# Editing a nanobody against a Tylenchina protein kinase

The target was a non-specific serine/threonine protein kinase from Tylenchina, possibly a single domain of it.

Target sequence: MSTGVVNPTTKEFICGVKYRLIRKIGSGSFGDIYLGINITNGEEVAVKIESSKARHPQLLYESKVYKILQGGVGIPHIRWYGVERDFNILVMDLLGPSLEDLFICSRRFTMKTVLMLADQMIGRIEYVHVKNFIHRDIKPDNFLMGIGRHCNKLFLIDFGLAKKFRDSRTRAHIAYARTRT

Starting nanobody, numbered sequentially along the chain: QVQLQESGGGLVQAGGSLRLSCAASGRTSSIYLMGWFRQAPGKEREFVATVYWEDGSKVYADFVKGRFTLSRDNAKNMVYLQMNSLKPEDTAVYYCGARIGAGTPPLGVGYAYWGQGTQVTVSS

Here is the predicted structure of the unmutated complex.
Amino acid sequence: MSTGVVNPTTKEFICGVKYRLIRKIGSGSFGDIYLGINITNGEEVAVKIESSKARHPQLLYESKVYKILQGGVGIPHIRWYGVERDFNILVMDLLGPSLEDLFICSRRFTMKTVLMLADQMIGRIEYVHVKNFIHRDIKPDNFLMGIGRHCNKLFLIDFGLAKKFRDSRTRAHIAYARTRT
Amino acid sequence: QVQLQESGGGLVQAGGSLRLSCAASGRTSSIYLMGWFRQAPGKEREFVATVYWEDGSKVYADFVKGRFTLSRDNAKNMVYLQMNSLKPEDTAVYYCGARIGAGTPPLGVGYAYWGQGTQVTVSS
Repeated sequence: MSTGVVNPTTKEFICGVKYRLIRKIGSGSFGDIYLGINITNGEEVAVKIESSKARHPQLLYESKVYKILQGGVGIPHIRWYGVERDFNILVMDLLGPSLEDLFICSRRFTMKTVLMLADQMIGRIEYVHVKNFIHRDIKPDNFLMGIGRHCNKLFLIDFGLAKKFRDSRTRAHIAYARTRT
Repeated sequence: QVQLQESGGGLVQAGGSLRLSCAASGRTSSIYLMGWFRQAPGKEREFVATVYWEDGSKVYADFVKGRFTLSRDNAKNMVYLQMNSLKPEDTAVYYCGARIGAGTPPLGVGYAYWGQGTQVTVSS
């Protein structure tokens, strides 16, 4: 729980020079997520915030994992990372509801929709493994629908627990882990 | 469909004022936000100001803070942009933009509904 001098939800909290926080939109075990806006171009963003004094800060590491994964289908774009006012701050693409949110709202999925989502989930996990990472927190909460023209695209988030796996036979491990069904 | 109609543009001398209006019509039952963008010749469309419909929160681009004031009329689905202390660099076509949220997450900038634009010209 943050009790710093500046409340991140105040109207005057601007991070990364240009990202103004609007309101909190989520909470996780690793910090809070806010709706933000780029005051130079009007683009809405997601802003993940963690106390820089947390016992086990994860946000810097998560930002580095996102950078390695950049360019993958269903990997959100990282806009900025920094430390301001005793907070670690990660600015990224704004996404829609998680699969868990959709399940909680009792939205009915057709079989076609279930198969489409499953195919996308497998693809996202495979991409991460090809890049030599294991996500380690695969659950419906961490698969988010896109917004706008990407409303049917599934995104994988929350790489704070991801682990790089490597040894002298990296290609053998990658090939074994890329089993398709 | 949502239709947006801007009005209030024109020619004004530097230091002058103009008030832009935008009316939303059609399927407006769930406006998420409305606001203004502008585009000068040869430049990318640029954010000016927006208001979130749920709580009335307003956001201004860094360059216009203090000179422009956004207001709205919820009942009429209208927004207004009062532009004071105008400068020649404010010359552009001003576009009204809106996003409609019907239980879906907010859209990125590229998915807004747009008006046809109104020309603002500020002479030196």

All structures and binding effects here, however plausible, were computed rather than measured.

Candidate 1. The predicted effect of Leu33→Arg + Pro105→Gly on binding was favorable. In CDR1, Leu33 had only grazed the target's Glu44, whereas arginine formed a salt bridge with it and hydrogen-bonded to the backbone of target Gly42. In CDR3, Gly105 gave up proline's faint contact with target Pro97, and the binder's Leu107 came to rest against target Ile147. A long, positive side chain beside a glutamate is the likeliest explanation, although the edits were not tested separately. This became the working design.

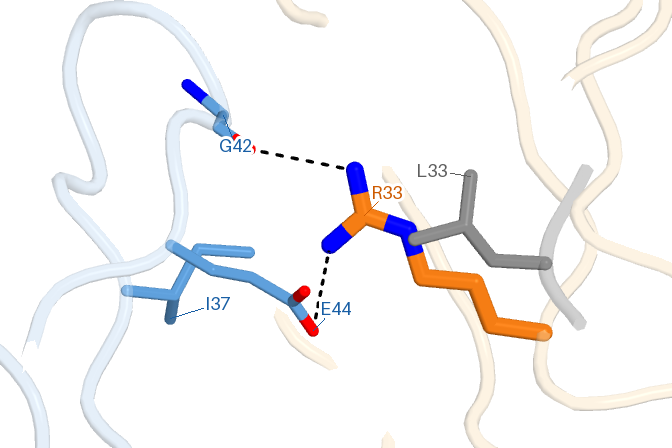
Leu33→Arg near target Ile37, Gly42 and Glu44, with the old side chain gray, the new one orange and target residues blue. In every panel, a dashed line is a polar contact in that particular model; the text goes by what most predictions agree on, which may be fewer bonds.

Candidate 2. For Arg33→Lys + Tyr52→Asn, the computed effect on binding was strongly unfavorable. No reliable binding mode emerged. Arg33 had held target Gly42 and Glu44, while Tyr52 in CDR2 had lain against target Ile22 and hydrogen-bonded to Glu44. Lysine keeps the charge but lacks arginine's broad hydrogen-bonding head, and asparagine is much shorter than tyrosine. Either change could have been responsible, and both were dropped.

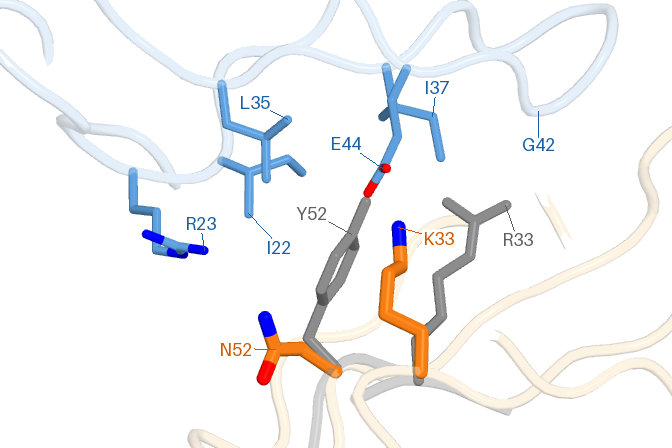
Arg33→Lys + Tyr52→Asn laid onto the earlier pose, with target Ile22, Arg23, Leu35, Ile37, Gly42 and Glu44.

Candidate 3. With Val59→Met, the binder was predicted to hold the target far more loosely than the working design did. This CDR2 valine had sat against Ile37 on a target strand, and with methionine the complex could not be modelled with confidence. Both residues are hydrophobic, so the trouble was probably shape: a long, flexible chain replaced a compact, branched one. Valine stayed.

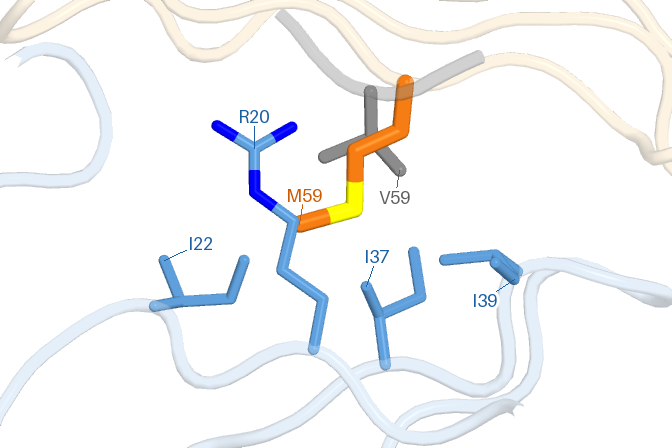
Val59→Met beside target Arg20, Ile22, Ile37 and Ile39.

Candidate 4. Arg99→Ser + Leu107→Gly, both in CDR3, was a predicted gain for binding. Position 99 had no stable contact with the target before or after. Position 107 traded its packing on target Ile147 for a backbone hydrogen bond to Glu43, the binder shifted, and its Gly103 gained a backbone hydrogen bond to target Glu44. Glycine's flexibility may have let the loop bring its backbone up to these acidic residues, though Ser99 could also have contributed. Both edits entered the working design.

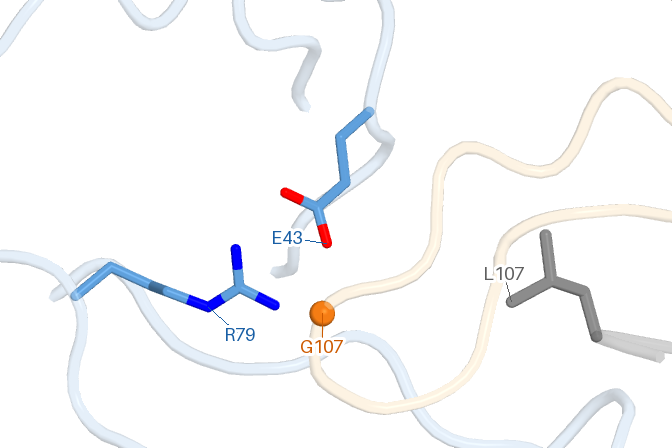
Leu107→Gly near target Glu43 and Arg79, with the old binder laid onto the new pose.

Candidate 5. With Gly105→Val + Pro106→Met in CDR3, modelled binding worsened. Pro106 had packed against the target's Asp93 and His150, but methionine merely brushed Leu94. Val105 kept only a light touch on target Ile147, where glycine had also skimmed Glu43 and His150. The binder moved, and its Gly103 lost the hydrogen bond to target Glu44. The added hydrophobic bulk apparently disturbed the loop without finding a surface to settle on, and neither edit was kept.

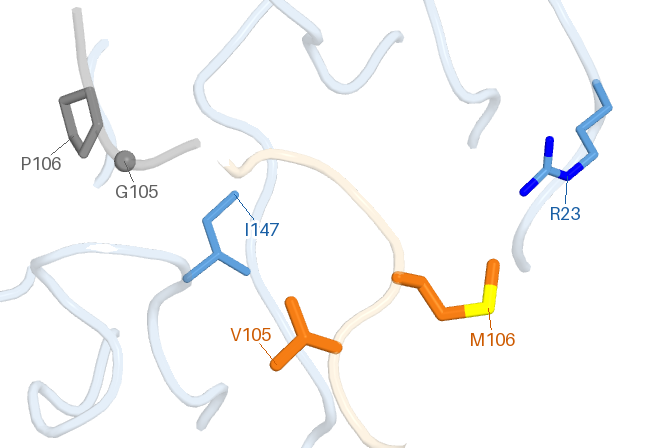
Gly105→Val + Pro106→Met, with target Arg23 and Ile147 and the old binder laid onto the new pose.

Candidate 6. The Tyr32→Arg + Gly107→Ala variant underperformed the working design in predicted binding. Tyr32 in CDR1 had both packed against and hydrogen-bonded to target Glu44. Arginine made a salt bridge there, but also brought its positive charge close to target Arg23. Meanwhile the pose shifted, and the backbone hydrogen bonds from binder positions 107 and 103 to target Glu43 and Glu44 disappeared. Repulsion, lost ring packing or the altered loop could each have offset the new salt bridge. The pair was set aside.

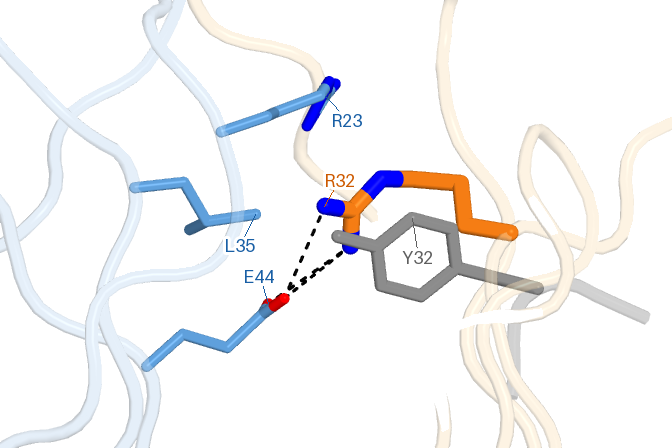
Tyr32→Arg among target Arg23, Leu35 and Glu44.

Candidate 7. The computed effect of Ser99→Gln + Pro106→Thr + Val109→Gly, all in CDR3, was favorable. Gln99 just reached target Glu44, Thr106 gave up proline's packing on Asp93 and His150, and Gly109 grazed Gly42 and Glu43 much as valine had. The binder's Gly103 exchanged its hydrogen bond to target Glu44 for a backbone-to-backbone one with Gly148. These contacts did not clearly explain the gain, and no single edit could be credited. All three were carried forward.

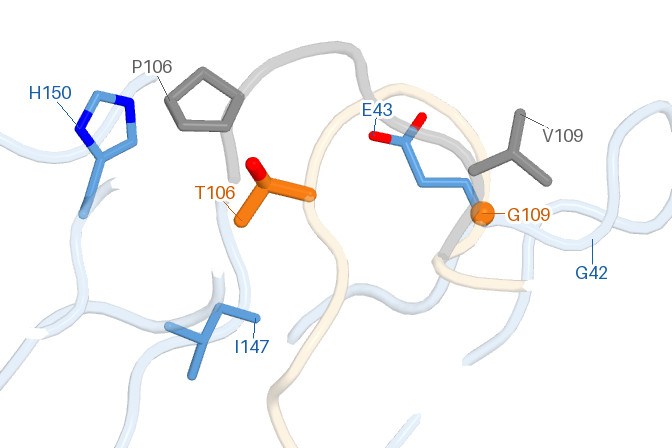
Pro106→Thr + Val109→Gly near target Gly42, Glu43, Ile147 and His150, with the old binder laid onto the new pose.

Candidate 8. Tyr32→Leu came out as strongly unfavorable for predicted binding. The tyrosine had offered target Glu44 both a surface to lean on and a hydrogen bond, and without it no dependable pose was found. Leucine has neither a flat ring nor a polar tip, so it probably made a poor neighbor for the carboxylate. As a lone edit, it showed how much the modelled complex relied on Tyr32, which was retained.

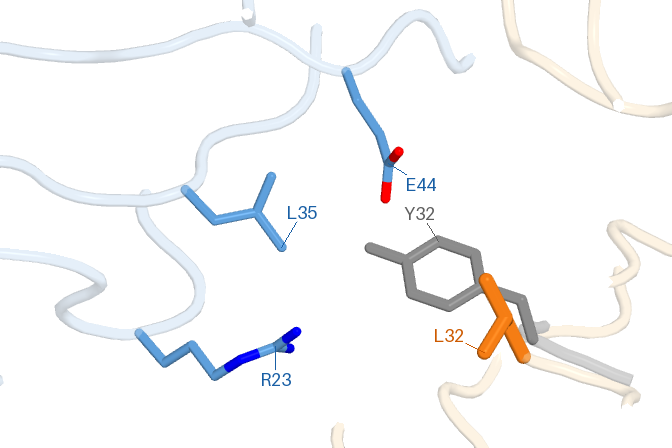
Tyr32→Leu beside target Arg23, Leu35 and Glu44.

Candidate 9. With Tyr52→Phe + Thr106→Asn, the binder was expected to bind much more loosely. Its placement on the target became uncertain. Tyr52 had packed on target Ile22 and Glu44 and hydrogen-bonded to the latter, while Thr106 had made no lasting contact. Phenylalanine keeps the ring but removes the hydroxyl, making that lost bond the main suspect, although an effect of Asn106 on CDR3 could not be excluded. The working design was unchanged.

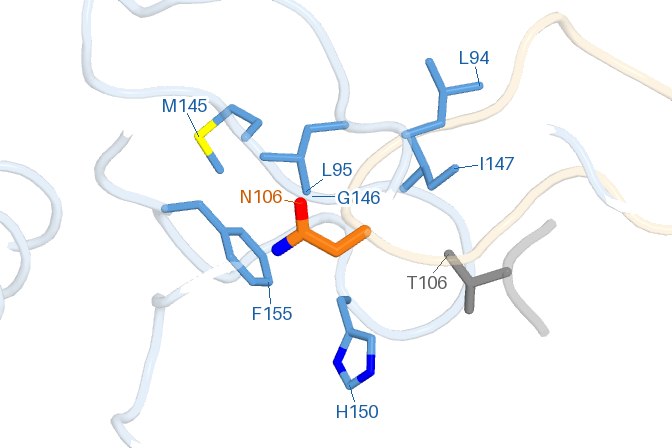
Thr106→Asn laid onto the earlier pose, near target residues including Leu94, Leu95, Ile147 and His150.

Candidate 10. Tyr52→Val was a large predicted loss for binding. Again the model found no convincing way to seat the binder, and this time position 52 alone had changed. Valine is too short to be likely to span target Ile22 and Glu44, and its side chain cannot hydrogen-bond. Together with the asparagine and phenylalanine candidates, this suggested that the site needs both the reach of the ring and its hydroxyl. Tyrosine stayed.

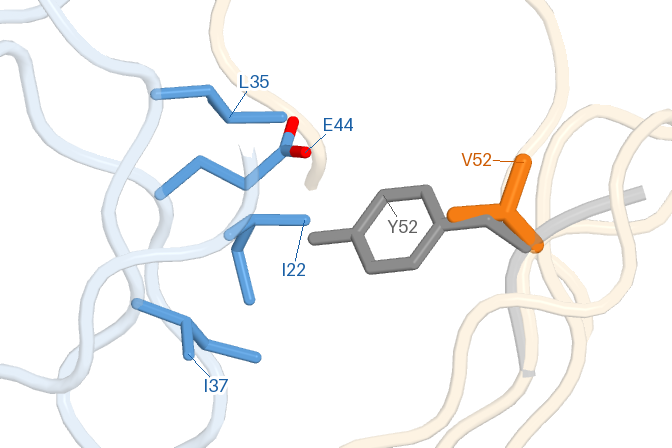
Tyr52→Val laid onto the earlier pose, with target Ile22, Leu35, Ile37 and Glu44.

Candidate 11. With Ser57→Ile in CDR2, modelled binding improved. Serine had scarcely reached target Ile22, whereas isoleucine packed against it. The binder's nearby Asp55 also gained a salt bridge with target Arg23. Covering a hydrophobic strand residue with a matching side chain probably helped directly, and may have steadied CDR2 enough for the charges to pair. Ile57 joined the working design.

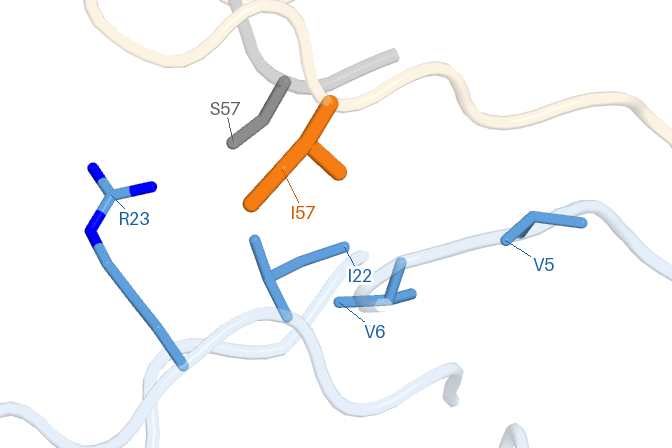
Ser57→Ile near target Val5, Val6, Ile22 and Arg23.

Candidate 12. The Thr104→Lys + Thr106→Val variant fell short of the working design in computed binding. In CDR3, position 104 swapped a faint contact with target Gly148 for an equally faint one with Asp101, and position 106 still had no firm partner. Farther away, the binder's framework Phe47 lost its packing on target Ile37 and its backbone hydrogen bond with Thr40. Those losses may explain the decline, but how the loop edits caused them was unclear. Neither was adopted.

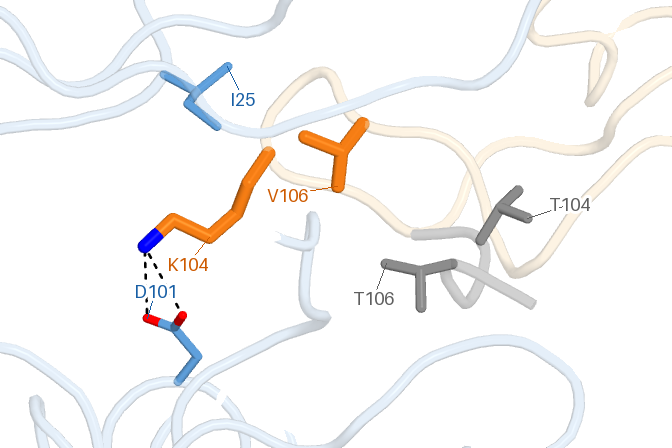
Thr104→Lys + Thr106→Val, with target Ile25 and Asp101 and the old binder laid onto the new pose.

Candidate 13. The predicted effect of Val59→Leu + Gly109→His on binding was severely detrimental. Val59 had packed against target Arg20 and Ile37, while leucine kept Ile37 but met Ile22 in place of Arg20. His109 in CDR3 made only glancing contacts with target Asn41, Gly42 and Glu43. Given the earlier methionine result, a longer side chain at 59 was a plausible cause, although histidine may have contributed. Both edits were discarded.

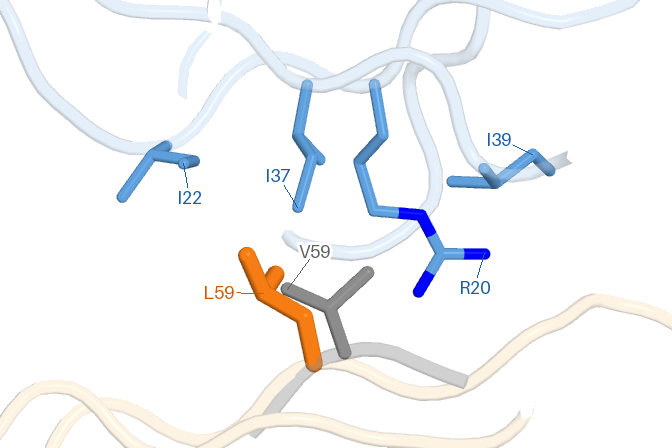
Val59→Leu among target Arg20, Ile22, Ile37 and Ile39.

Candidate 14. For Arg33→Gln, the computed effect on binding was heavily unfavorable. In the working design, Arg33 hydrogen-bonded to the backbone of target Gly42 and packed along Glu44. Glutamine lost that bond and only skimmed Glu44, and the binder's Phe47 lost its packing on target Ile37. A shorter, neutral side chain apparently could not do arginine's job, which supported the view that Arg33 had mattered in candidate 1. It remained in place.

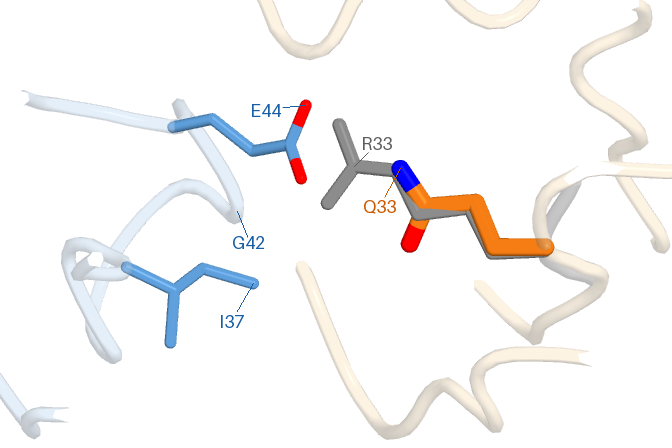
Arg33→Gln near target Ile37, Gly42 and Glu44.

Candidate 15. With Thr106→Pro + Gly107→Leu, the binder was predicted to bind about as well as the working design. These edits restored two original CDR3 residues. Pro106 packed on target Cys151, and the binder's Gly105 gained a backbone-to-backbone hydrogen bond with Gly148. Position 107, which had by then lost its bond to target Glu43, had no stable contact as either glycine or leucine. The added contacts brought no clear benefit, so the pair was not kept.

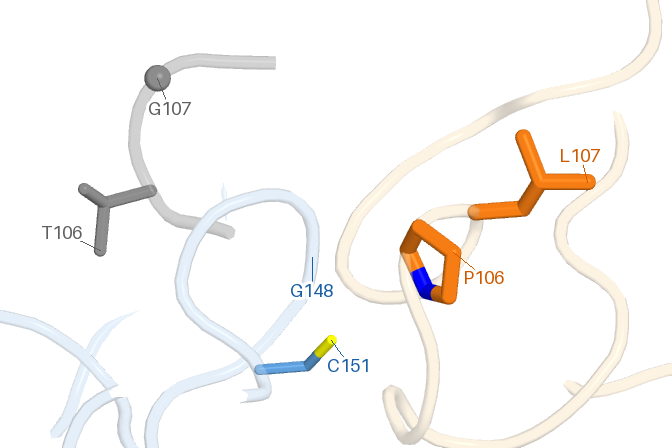
Thr106→Pro + Gly107→Leu near target Gly148 and Cys151, with the old binder laid onto the new pose.

Candidate 16. Gly105→Ala was essentially binding-neutral in the prediction. Glycine had lightly touched target Gly148, and alanine extended this to Ile147 and Arg149 without packing firmly on any of them. There seemed to be room for a methyl group at this point in CDR3, but little for it to grip. The working design kept glycine.

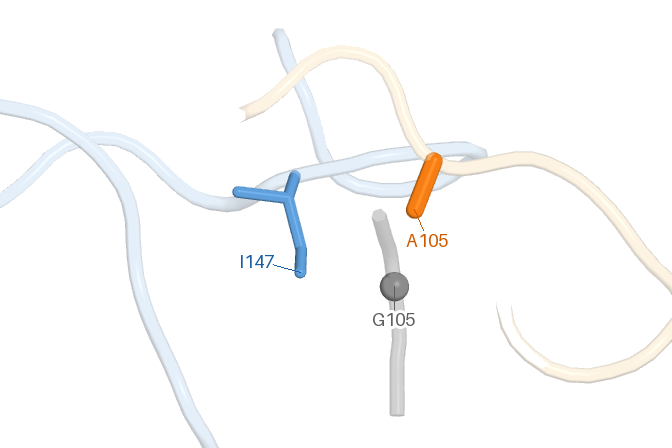
Gly105→Ala beside target Ile147, with the old binder laid onto the new pose.

Candidate 17. With Lys58→Ile + Gly103→Leu, modelled binding held roughly steady. In CDR2, position 58 went from grazing target Arg20 to making a backbone hydrogen bond with it, as lysine had in the starting design. In CDR3, Leu103 packed on target Ile147, where glycine had only brushed Ile147 and Gly148. The contacts looked helpful and did not explain the lack of a gain. Neither edit was carried forward.

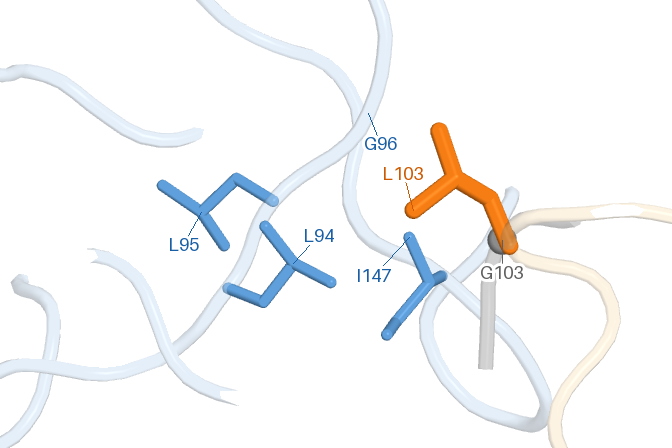
Gly103→Leu near target Leu94, Leu95, Gly96 and Ile147.

Candidate 18. The Glu54→Ile variant roughly paralleled the working design in predicted binding. This CDR2 glutamate had no consistent target contact, and isoleucine only just reached target Arg23. That so large a chemical change did so little suggested a position at the rim of the interface. Glu54 was left as it was.

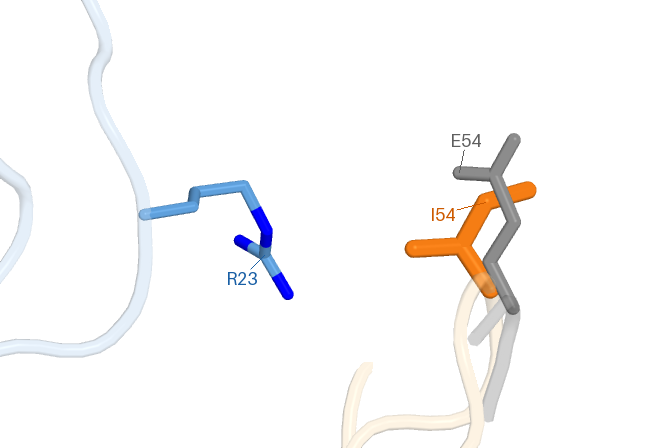
Glu54→Ile beside target Arg23.

The best design overall was candidate 11, which had a confidently modelled interface and was predicted to bind far better than the start. It carried Leu33→Arg + Ser57→Ile + Arg99→Gln + Pro105→Gly + Pro106→Thr + Leu107→Gly + Val109→Gly.

Final sequence: QVQLQESGGGLVQAGGSLRLSCAASGRTSSIYRMGWFRQAPGKEREFVATVYWEDGIKVYADFVKGRFTLSRDNAKNMVYLQMNSLKPEDTAVYYCGAQIGAGTGTGGGGYAYWGQGTQVTVSS

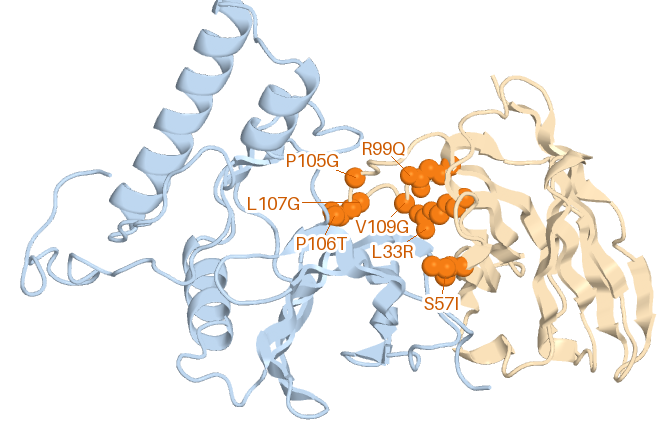
The final complex, with the target pale blue, the binder pale orange and side chains that differ from the start shown as orange spheres.

The predictions favored a binder that surrounded the target's Glu44 with side chains able to both pack and hydrogen-bond. Tyrosines at binder positions 32 and 52 did both, with Tyr52 also covering target Ile22 and Leu35, while Arg33 lay along Glu44 and reached the Gly42 backbone. Beside them, the models favored branched hydrophobic residues, with Ile57 on target Ile22 and the compact Val59 on Arg20 and Ile37. The binder's Asp55 paired with target Arg23, and framework Phe47 covered Ile37 and the loop from Ile39 to Gly42, with a backbone bond to Thr40. Those two binder positions were never edited, so their preferences remained untested.

The predictions argued against replacing either tyrosine, shortening and neutralizing Arg33, or lengthening Val59, and more tentatively against a positive charge near target Arg23. CDR3 edits could help or hurt, perhaps by changing how the binder sat, but extra CDR3 contacts around target Ile147 to Cys151 brought no clear predicted gain once the rest of the interface was in place.